# Designing a minibinder against a disease resistance-like protein

The target is a disease resistance-like protein from Phaseolus angularis.

Target sequence: MVITTTDEHILKVYEGYVLIHKVPLLNDKDAGELFYRKAFKSEEQNSNCAAMIPEVLKYAQCLPLAIRVLGSFLCTRDADEWRDVLNRLENSPDDKIMNVLQISVDGLQREEKQIFLHIACFFKGERVDYVKRILDGCGLHPRIGISRLIEKSLITISNEEILMHELLRKLGKKMVRDESPEEPGSWSRIWLHQDFFQALTRETRG

Starting binder sequence: NFFKNMSEKEGDEMAQEALDIIEKELKKVPNSDKKKLKKLLSLAMFALIIVNDDKIEKKLQKHHREILERLEAN

The two are predicted to dock like this:
């Protein structure tokens, strides 16, 4: 298997992730049950939203990550918002999985997005207390922000370590690269919010 | 955009070069030289953004953490 380096490599990255990590795809029944569990908090059904489940699942392609992320995103939203998400997914045709993930990341508040991007690029597998300390020094309010990322299924905590799915890490890195200025010499300033870098230096100056 | 034209191999080659610089310089730099530590931190962060190879990434993360801890030290 060969993973290409072009912007058109997203399908190959998805296929490579499945093969490398041996992530099983769900059958349709299990995909539906997982999505339902993530998208609805109570037995009180929103029948208008429930009718949209088969169409939503088409975009998640039975991948457990995509189902969890999309279900968590839609969980607090009404039927009109579900329709808006479906329209957005339909109008973004070429990479269904990454579009699903991007929708959830686009819904993050500013500080939550910064925390997500820092974890994706810098803190794979690091201890949560360490990451919280660093991000707190940056003024990003990580105690609440990390809790929100967990609720959105964008990270998990296992053995006190922060885990992020490889597709989400790749998305976060791509988002940073896409937002970077064209000159290489300023890359660190983009990723170091000035407050992050200055907060670290203020706390460490003797 | 510089990153859009960078292949995964090119990114890993640059990340390895950054890693080599960081490993060499961290042996020399005292904790009191906060300016140099900040430059090495920026280099590690740049390399972490572009790296794809898990082995190189793991080493970069180790040094990233080490530099941050040294910057925090009193």
């Amino acid at each position: 298997m060969v993973i290409t380096t072009t912007d058109e490599h997203i399908l190959k990255v998805y296929e490579g992730y499945v093969l490398i990590h041996k992530v099983p795809l769900l059958n349709d029944k299990d995909a539906g049950e997982l999505f339902y569990r993530k998208a609805f908090k109570s037995e009180e059904q929103n029948s208008n939203c429930a009718a949209m489940i088969p169409e939503v699942l088409k975009y998640a392609q039975c991948l457990p990550l995509a189902i969890r992320v999309l279900g968590s995103f839609l969980c607090t939203r009404d039927a009109d918002e579900w329709r808006d998400v479906l329209n957005r997914l339909e109008n973004s045709p070429d990479d269904k999985i990454m579009n699903v993930l991007q929708i959830s990341v686009d819904g993050l508040q500013r500080e939550e997005k910064q925390i997500f991007l820092h974890i994706a690029c810098f803190f794979k597998g690091e201890r949560v207390d360490y990451v919280k300390r660093i991000l707190d020094g940056c003024g990003l309010h990580p105690r609440i922000g990390i809790s929100r990322l967990i609720e959105k299924s964008l990270i998990t905590i296992s053995n006190e370590e922060i885990l992020m799915h490889e597709l989400l890490r790749k998305l976060g890195k791509k988002m940073v690269r896409d937002e970077s200025p064209e000159e290489p010499g300023s890359w660190s300033r983009i990723w170091l919010h000035q407050d992050f870098f200055q907060a670290l230096t203020r706390e460490t100056r003797g | 955009n510089f990153f859009k034209n960078m292949s995964e191999k090119e990114g890993d080659e640059m990340a390895q070069e950054a890693l080599d610089i960081i490993e060499k310089e961290l042996k020399k730099v005292p904790n009191s030289d906060k300016k140099k530590l900040k430059k090495l931190l920026s280099l590690a962060m740049f390399a972490l953004i572009i790296v794809n190879d898990d082995k190189i990434e793991k080493k970069l993360q180790k040094h990233h953490r080490e530099i941050l801890e040294r910057l925090e030290a009193n």

All structures and binding effects described here are predicted by computation, and none is measured in a laboratory.

## The binder's first and third helices

The first design makes the replacement E17I in helix 1, and the predicted effect is negative. Binder Glu17 has no stable partner, while Ile17 only grazes target Leu200 and Thr204, with the binder in a different pose. An exposed hydrophobic side chain may encourage a less favorable placement. The starting sequence remains the baseline, the best design so far and the one each replacement is made on.

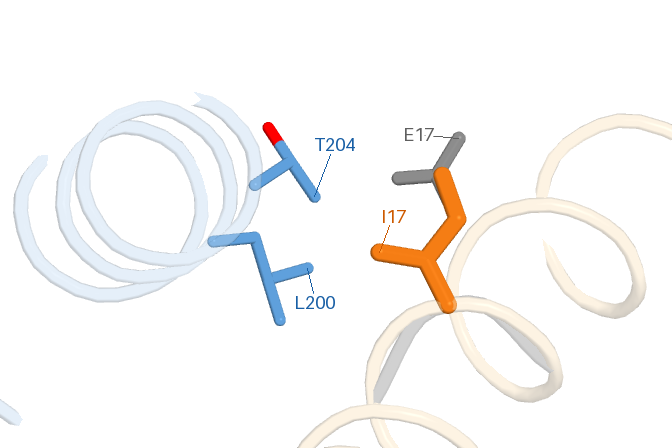
E17I near target Leu200 and Thr204, with the old binder laid onto the new pose, the old side chain gray, the new one orange and target residues blue. Only one of the repeated predictions is pictured each time, with dashes for its possible hydrogen bonds; a bond that most other predictions lack is treated as absent in the text.

E8Q, also in helix 1, has a strongly negative predicted effect. Glu8 makes no lasting contact with the target, yet with Gln8 the binder cannot be placed reliably. The amide keeps the size of glutamate and removes its charge, so the charge may matter, although no contact shows why.

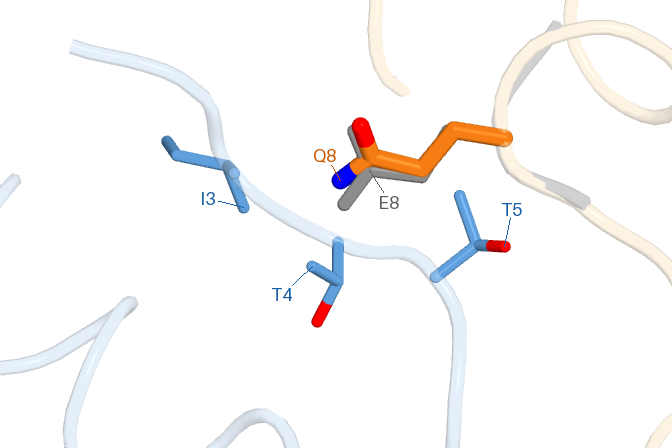
E8Q laid onto the earlier pose, with target Ile3, Thr4 and Thr5.

For E57D in helix 3, the predicted effect is neutral, and the baseline stays. Glu57 forms salt bridges with target Lys124, Arg169 and Lys173. The shorter Asp57 gives up Lys124, and binder Gln61 loses a hydrogen bond to the backbone of target Phe122. Keeping a carboxylate against Arg169 and Lys173 appears to be enough.

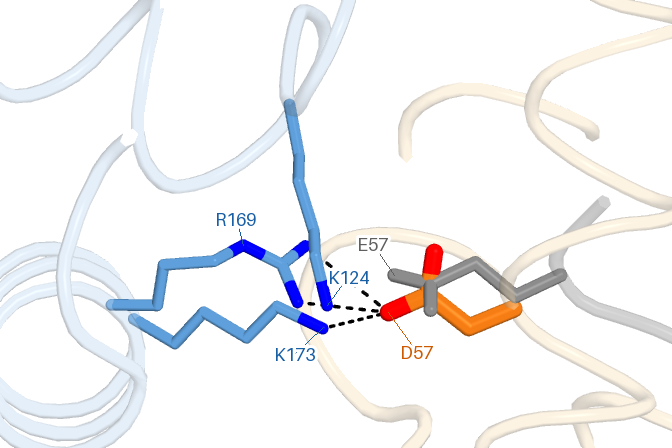
E57D with target Lys124, Arg169 and Lys173.

## The ends of the binder's helices

The next design carries I50S, at the end of helix 2. The predicted effect is positive, and it becomes the baseline. Ile50 has no regular contact, and Ser50 only brushes target Arg177. Elsewhere, binder Arg65 gains packing against target Glu126, and binder Leu68 against target His193. However, binder Glu57 loses its bridge to target Lys124, and binder Asp54 approaches the like charge of target Glu166. A small polar residue may suit this largely unengaged position and let helix 3 settle differently.

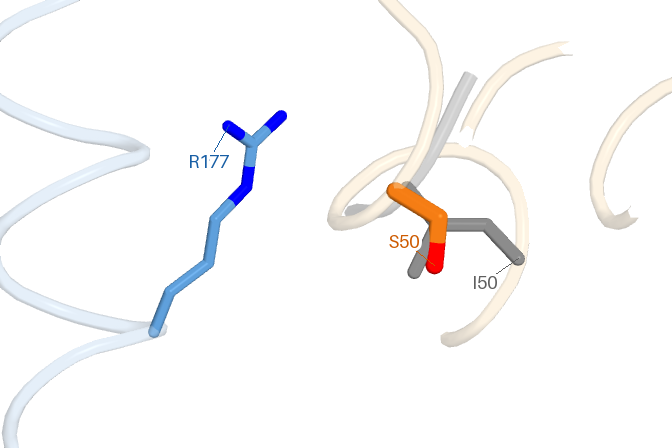
I50S beside target Arg177.

With E72K, near the end of helix 3, the predicted effect is negative. Glu72 forms a salt bridge with target Arg133 and rests against target Phe197, whereas Lys72 hardly meets Arg133. Binder Ile49 gains packing on target Arg177, but binder Met45, Gln61 and Leu68 all lose some packing. The likely cost is the charge reversal, which turns an attractive pair into a repulsive one.

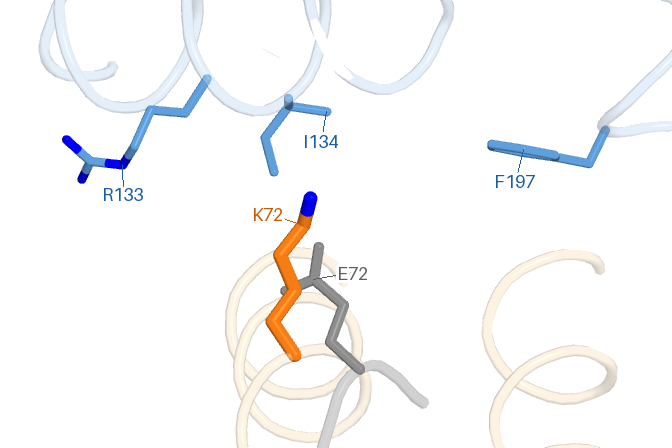
E72K with target Arg133, Ile134 and Phe197.

I49V shortens a side chain late in helix 2, with a strongly negative predicted effect. Ile49 sits against target Cys121, Phe122, Val176, Trp187 and Trp191, and its backbone forms a hydrogen bond with target Arg177. Val49 packs only against Phe122 and Phe123 of the target, and the pose shifts. New contacts, including a salt bridge from binder Lys39 to target Glu203, do not compensate. Valine is probably too small to fill this hydrophobic site.

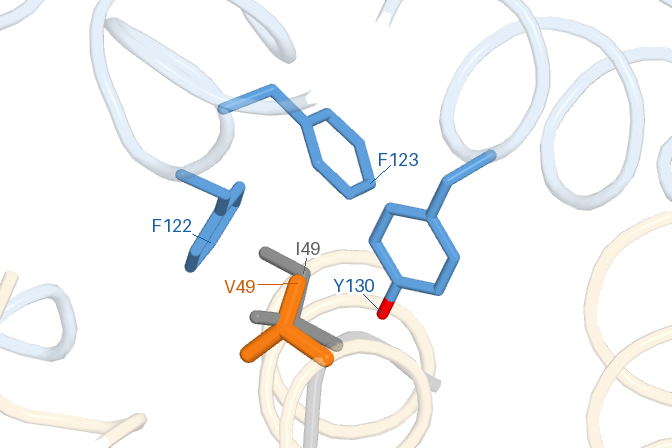
I49V with target Phe122, Phe123 and Tyr130, the old binder laid onto the new pose.

Early in helix 1, E8R gives a large negative predicted effect. Where Glu8 has no steady partner, Arg8 lies near the positive charge of target Lys170. The binder shifts, and its Met45 trades target Trp191 for Phe196. Repulsion may contribute, but neutral glutamine also fares badly, so loss of the negative charge is the simpler shared explanation.

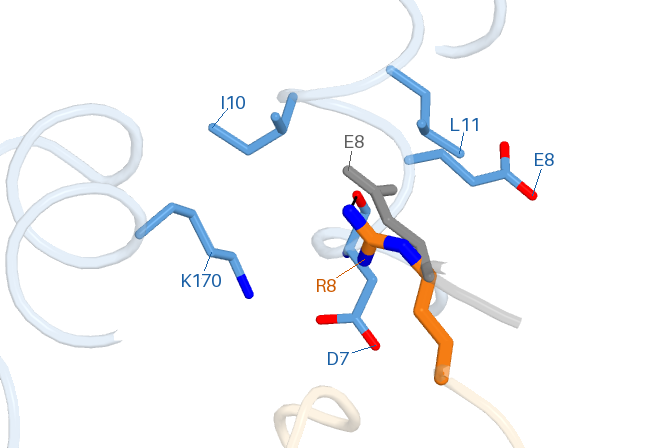
E8R with target Asp7, Ile10, Leu11 and Lys170.

## The binder's second helix and amino terminus

The predicted effect of S42G, in the middle of helix 2, is strongly negative. Ser42 forms a hydrogen bond with target Gln194. Gly42 only skims target Phe122 and Ile190, and the binder adopts another pose. Glycine lacks the hydroxyl and makes the backbone more flexible, which may unsettle the helix that carries Ile49.

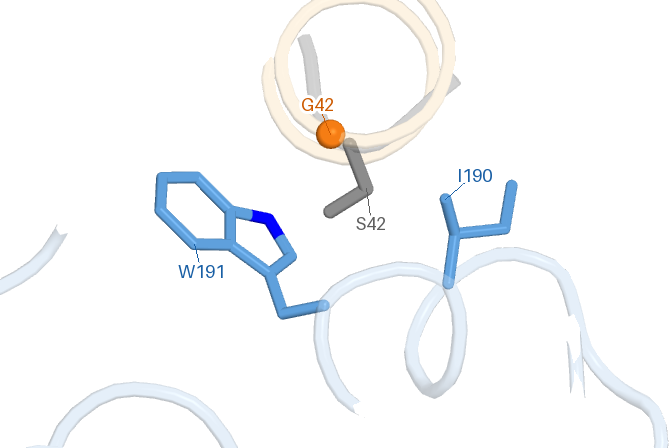
S42G with target Ile190 and Trp191, the old binder laid onto the new pose.

I49F introduces an aromatic ring, and the predicted effect is strongly negative. Phe49 lies against target Phe122 and Phe123 in a different pose. It lacks isoleucine's contacts with target Cys121, Val176 and the tryptophans, as well as the backbone bond to Arg177. Since both a smaller and a larger hydrophobic residue fare poorly, fit seems to matter more than hydrophobicity alone.

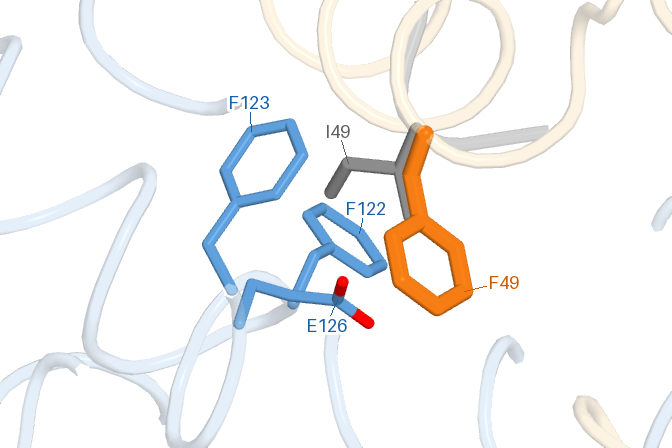
I49F with target Phe122, Phe123 and Glu126, the old binder laid onto the new pose.

In the amino-terminal loop, N1Y has a negative predicted effect. Asn1 forms hydrogen bonds with the backbone of target Arg177 and Asp178, while Tyr1 finds no stable partner. The pose shifts, and binder Gln61, Arg65 and Leu68 lose packing along helix 3. The bulky ring may be hard to accommodate so close to the target's backbone.

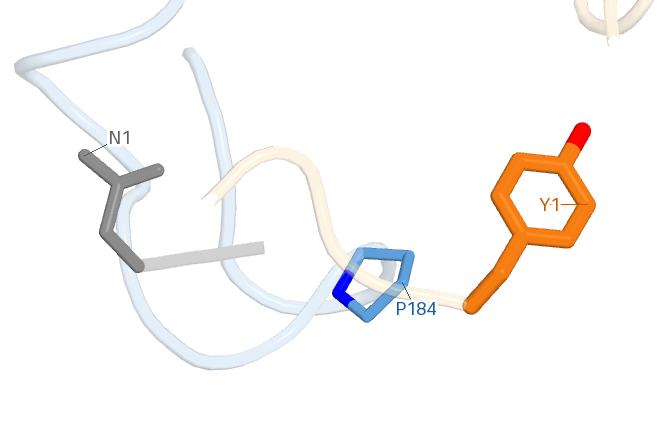
N1Y with target Pro184, the old binder laid onto the new pose.

I49L exchanges isoleucine for its isomer. The predicted effect is strongly negative. Leu49 keeps target Cys121 and Val176 and the backbone bond to Arg177, but loses Phe122, Trp187 and Trp191. The binder shifts, and its Gln61 and Arg65 lose packing too. Volume is essentially unchanged, which suggests that the site is sensitive to where the side chain branches.

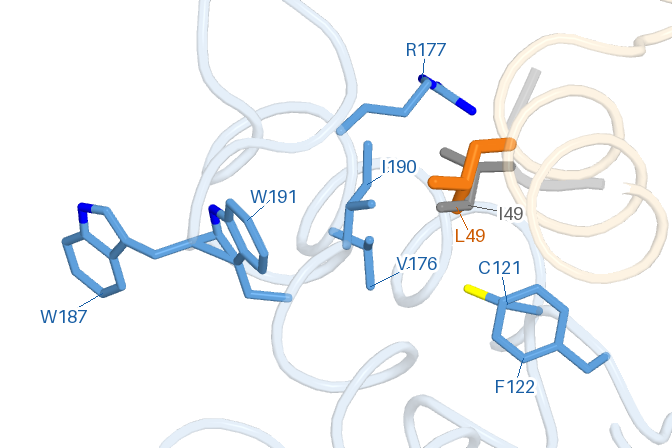
I49L with target Cys121, Phe122, Val176, Arg177, Trp187 and Trp191.

One turn earlier in helix 2, M45R has a positive predicted effect and joins I50S in the baseline. Met45 packs against target Phe122, Trp191, His193 and Gln194, and Arg45 retains only Phe122. The pose shifts, separating binder Lys38 from target Phe197 and binder Phe46 from target Pro184. Arginine can lie against an aromatic ring while keeping its charged tip in water, which may suit the new placement. The contacts alone do not explain the gain.

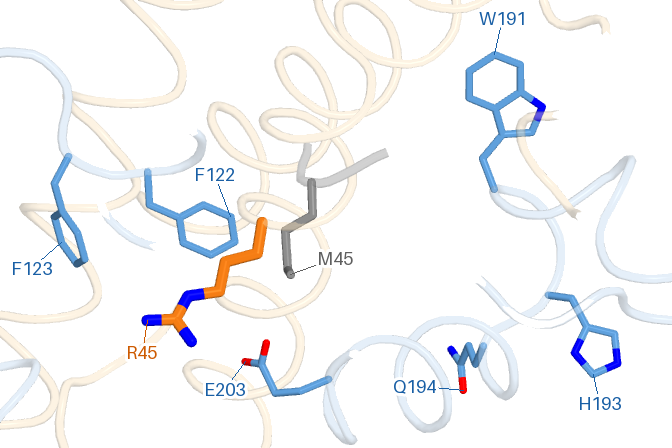
M45R with target Phe122, Trp191, His193 and Gln194.

## In and around the target's hydrophobic site

For E13M in helix 1, the predicted effect is negligible, and the replacement is not kept. Neither Glu13 nor Met13 makes lasting contact with the target. The contrast with binder Glu8 is useful: positions without a target partner can differ greatly in their tolerance of change.

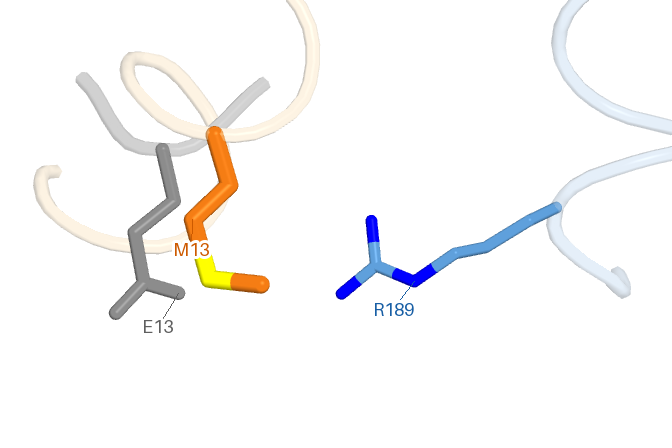
E13M with target Arg189.

S42D places an acid in helix 2, with a neutral predicted effect that leaves the baseline as it is. In the pose adopted after M45R, Ser42 no longer has a regular partner. Asp42 adds packing against target Trp191, while binder Asn1 loses its backbone hydrogen bond to target Glu182. Serine's hydroxyl appears dispensable here, although the changed baseline limits comparison with glycine.

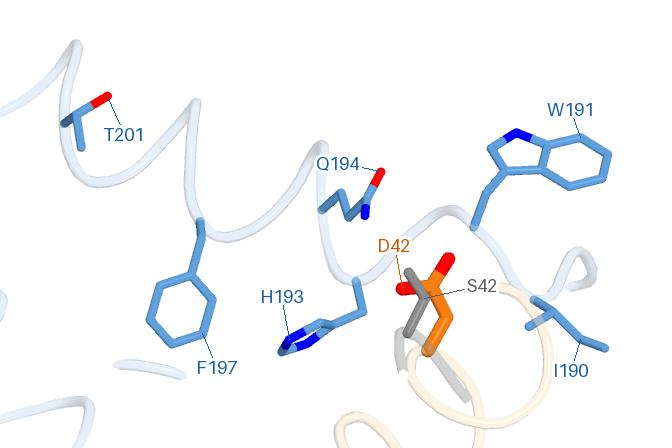
S42D with target Ile190, Trp191, His193 and Gln194.

The design carrying I49E shows a strongly negative predicted effect. In this baseline, Ile49 packs against target Cys121, Phe122 and Val176 and bonds through its backbone to Arg177. Glu49 keeps Phe122 and Val176 and forms a salt bridge with target Arg189, but loses Cys121 and the backbone bond. The pose shifts, and binder Asn1 loses its hydrogen bonds. A new charge pair apparently cannot make up for a close hydrophobic fit.

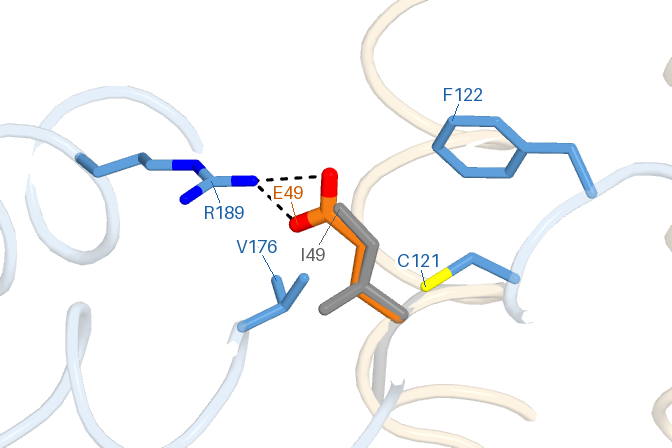
I49E with target Cys121, Phe122, Val176 and Arg189, the old binder laid onto the new pose.

Early in helix 3, D54L has essentially no predicted effect and is not carried forward. Asp54 now forms a salt bridge with target Lys124, whereas Leu54 only brushes Lys124 and Arg169. Binder Asn52 also loses its hydrogen bond to target Arg177. These polar contacts may contribute little overall, as is common when water competes for the same groups.

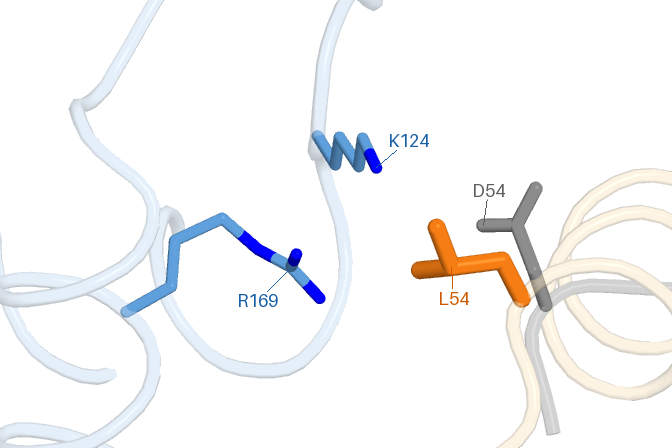
D54L with target Lys124 and Arg169.

N1A trims the amino-terminal side chain. The predicted effect is neutral, so the baseline keeps asparagine. The hydrogen bonds from Asn1 to target Arg177, Asp178 and Glu182 give way to packing of Ala1 against target Ser180. As the pose shifts, binder Met14 meets target Trp187 and binder His64 leaves target Phe122. Alanine and tyrosine both lose the hydrogen bonds, so tyrosine's penalty may come from its bulk, though their baselines differ.

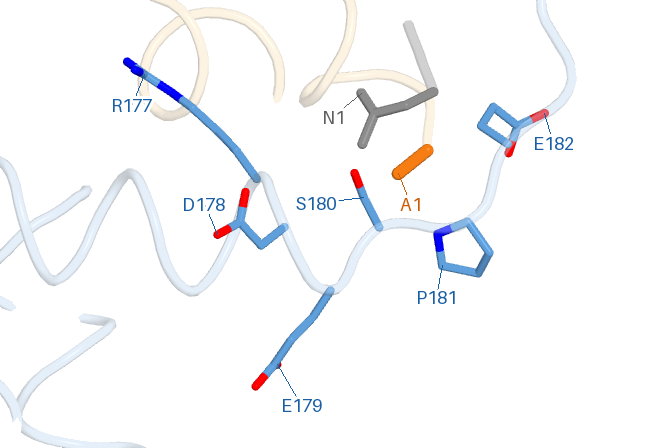
N1A with target Arg177, Asp178, Ser180 and Glu182.

## What the target wants from a binder

The best design overall carries I50S and M45R. Its predicted improvement over the start is large, and its interface is modelled with confidence.

Final binder sequence: NFFKNMSEKEGDEMAQEALDIIEKELKKVPNSDKKKLKKLLSLARFALISVNDDKIEKKLQKHHREILERLEAN

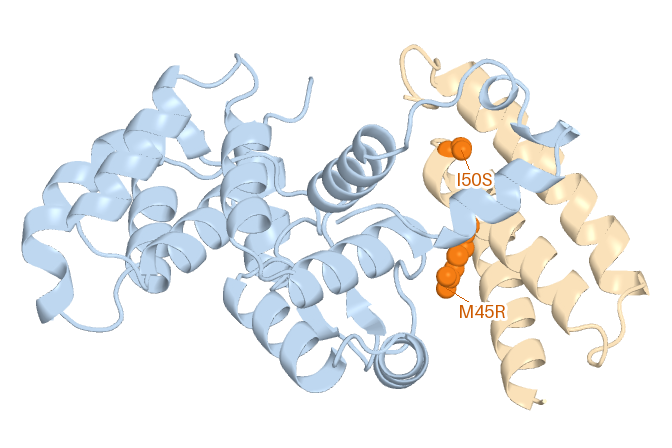
The whole final complex, with the target pale blue, the binder pale orange and the side chains from M45R and I50S as orange spheres.

Above all, the predictions favor isoleucine at binder position 49, seated against target Cys121, Phe122 and Val176. Smaller, larger, differently branched and charged replacements all fare far worse. Binder Leu48 and His64 also cover Phe122, and binder Phe46 meets target Phe196 and Leu200, though no replacement tests these residues. Nearby in the binder, arginine is favored over methionine at position 45, and small, polar serine over isoleucine at position 50.

Along helix 3, the predictions favor charges that complement the target. Either acid serves at position 57, facing target Arg169 and Lys173, and glutamate suits position 72, facing target Arg133. Binder Arg65, also untested, pairs with target Glu126. Binder positions 13 and 54 tolerate the hydrophobic residues tried.

The changes to avoid in the binder, according to the predictions, are reshaping Ile49, reversing the charge of Glu72, placing glycine at position 42 or a bulky ring at position 1, and removing the negative charge of Glu8, even though it has no steady partner on the target.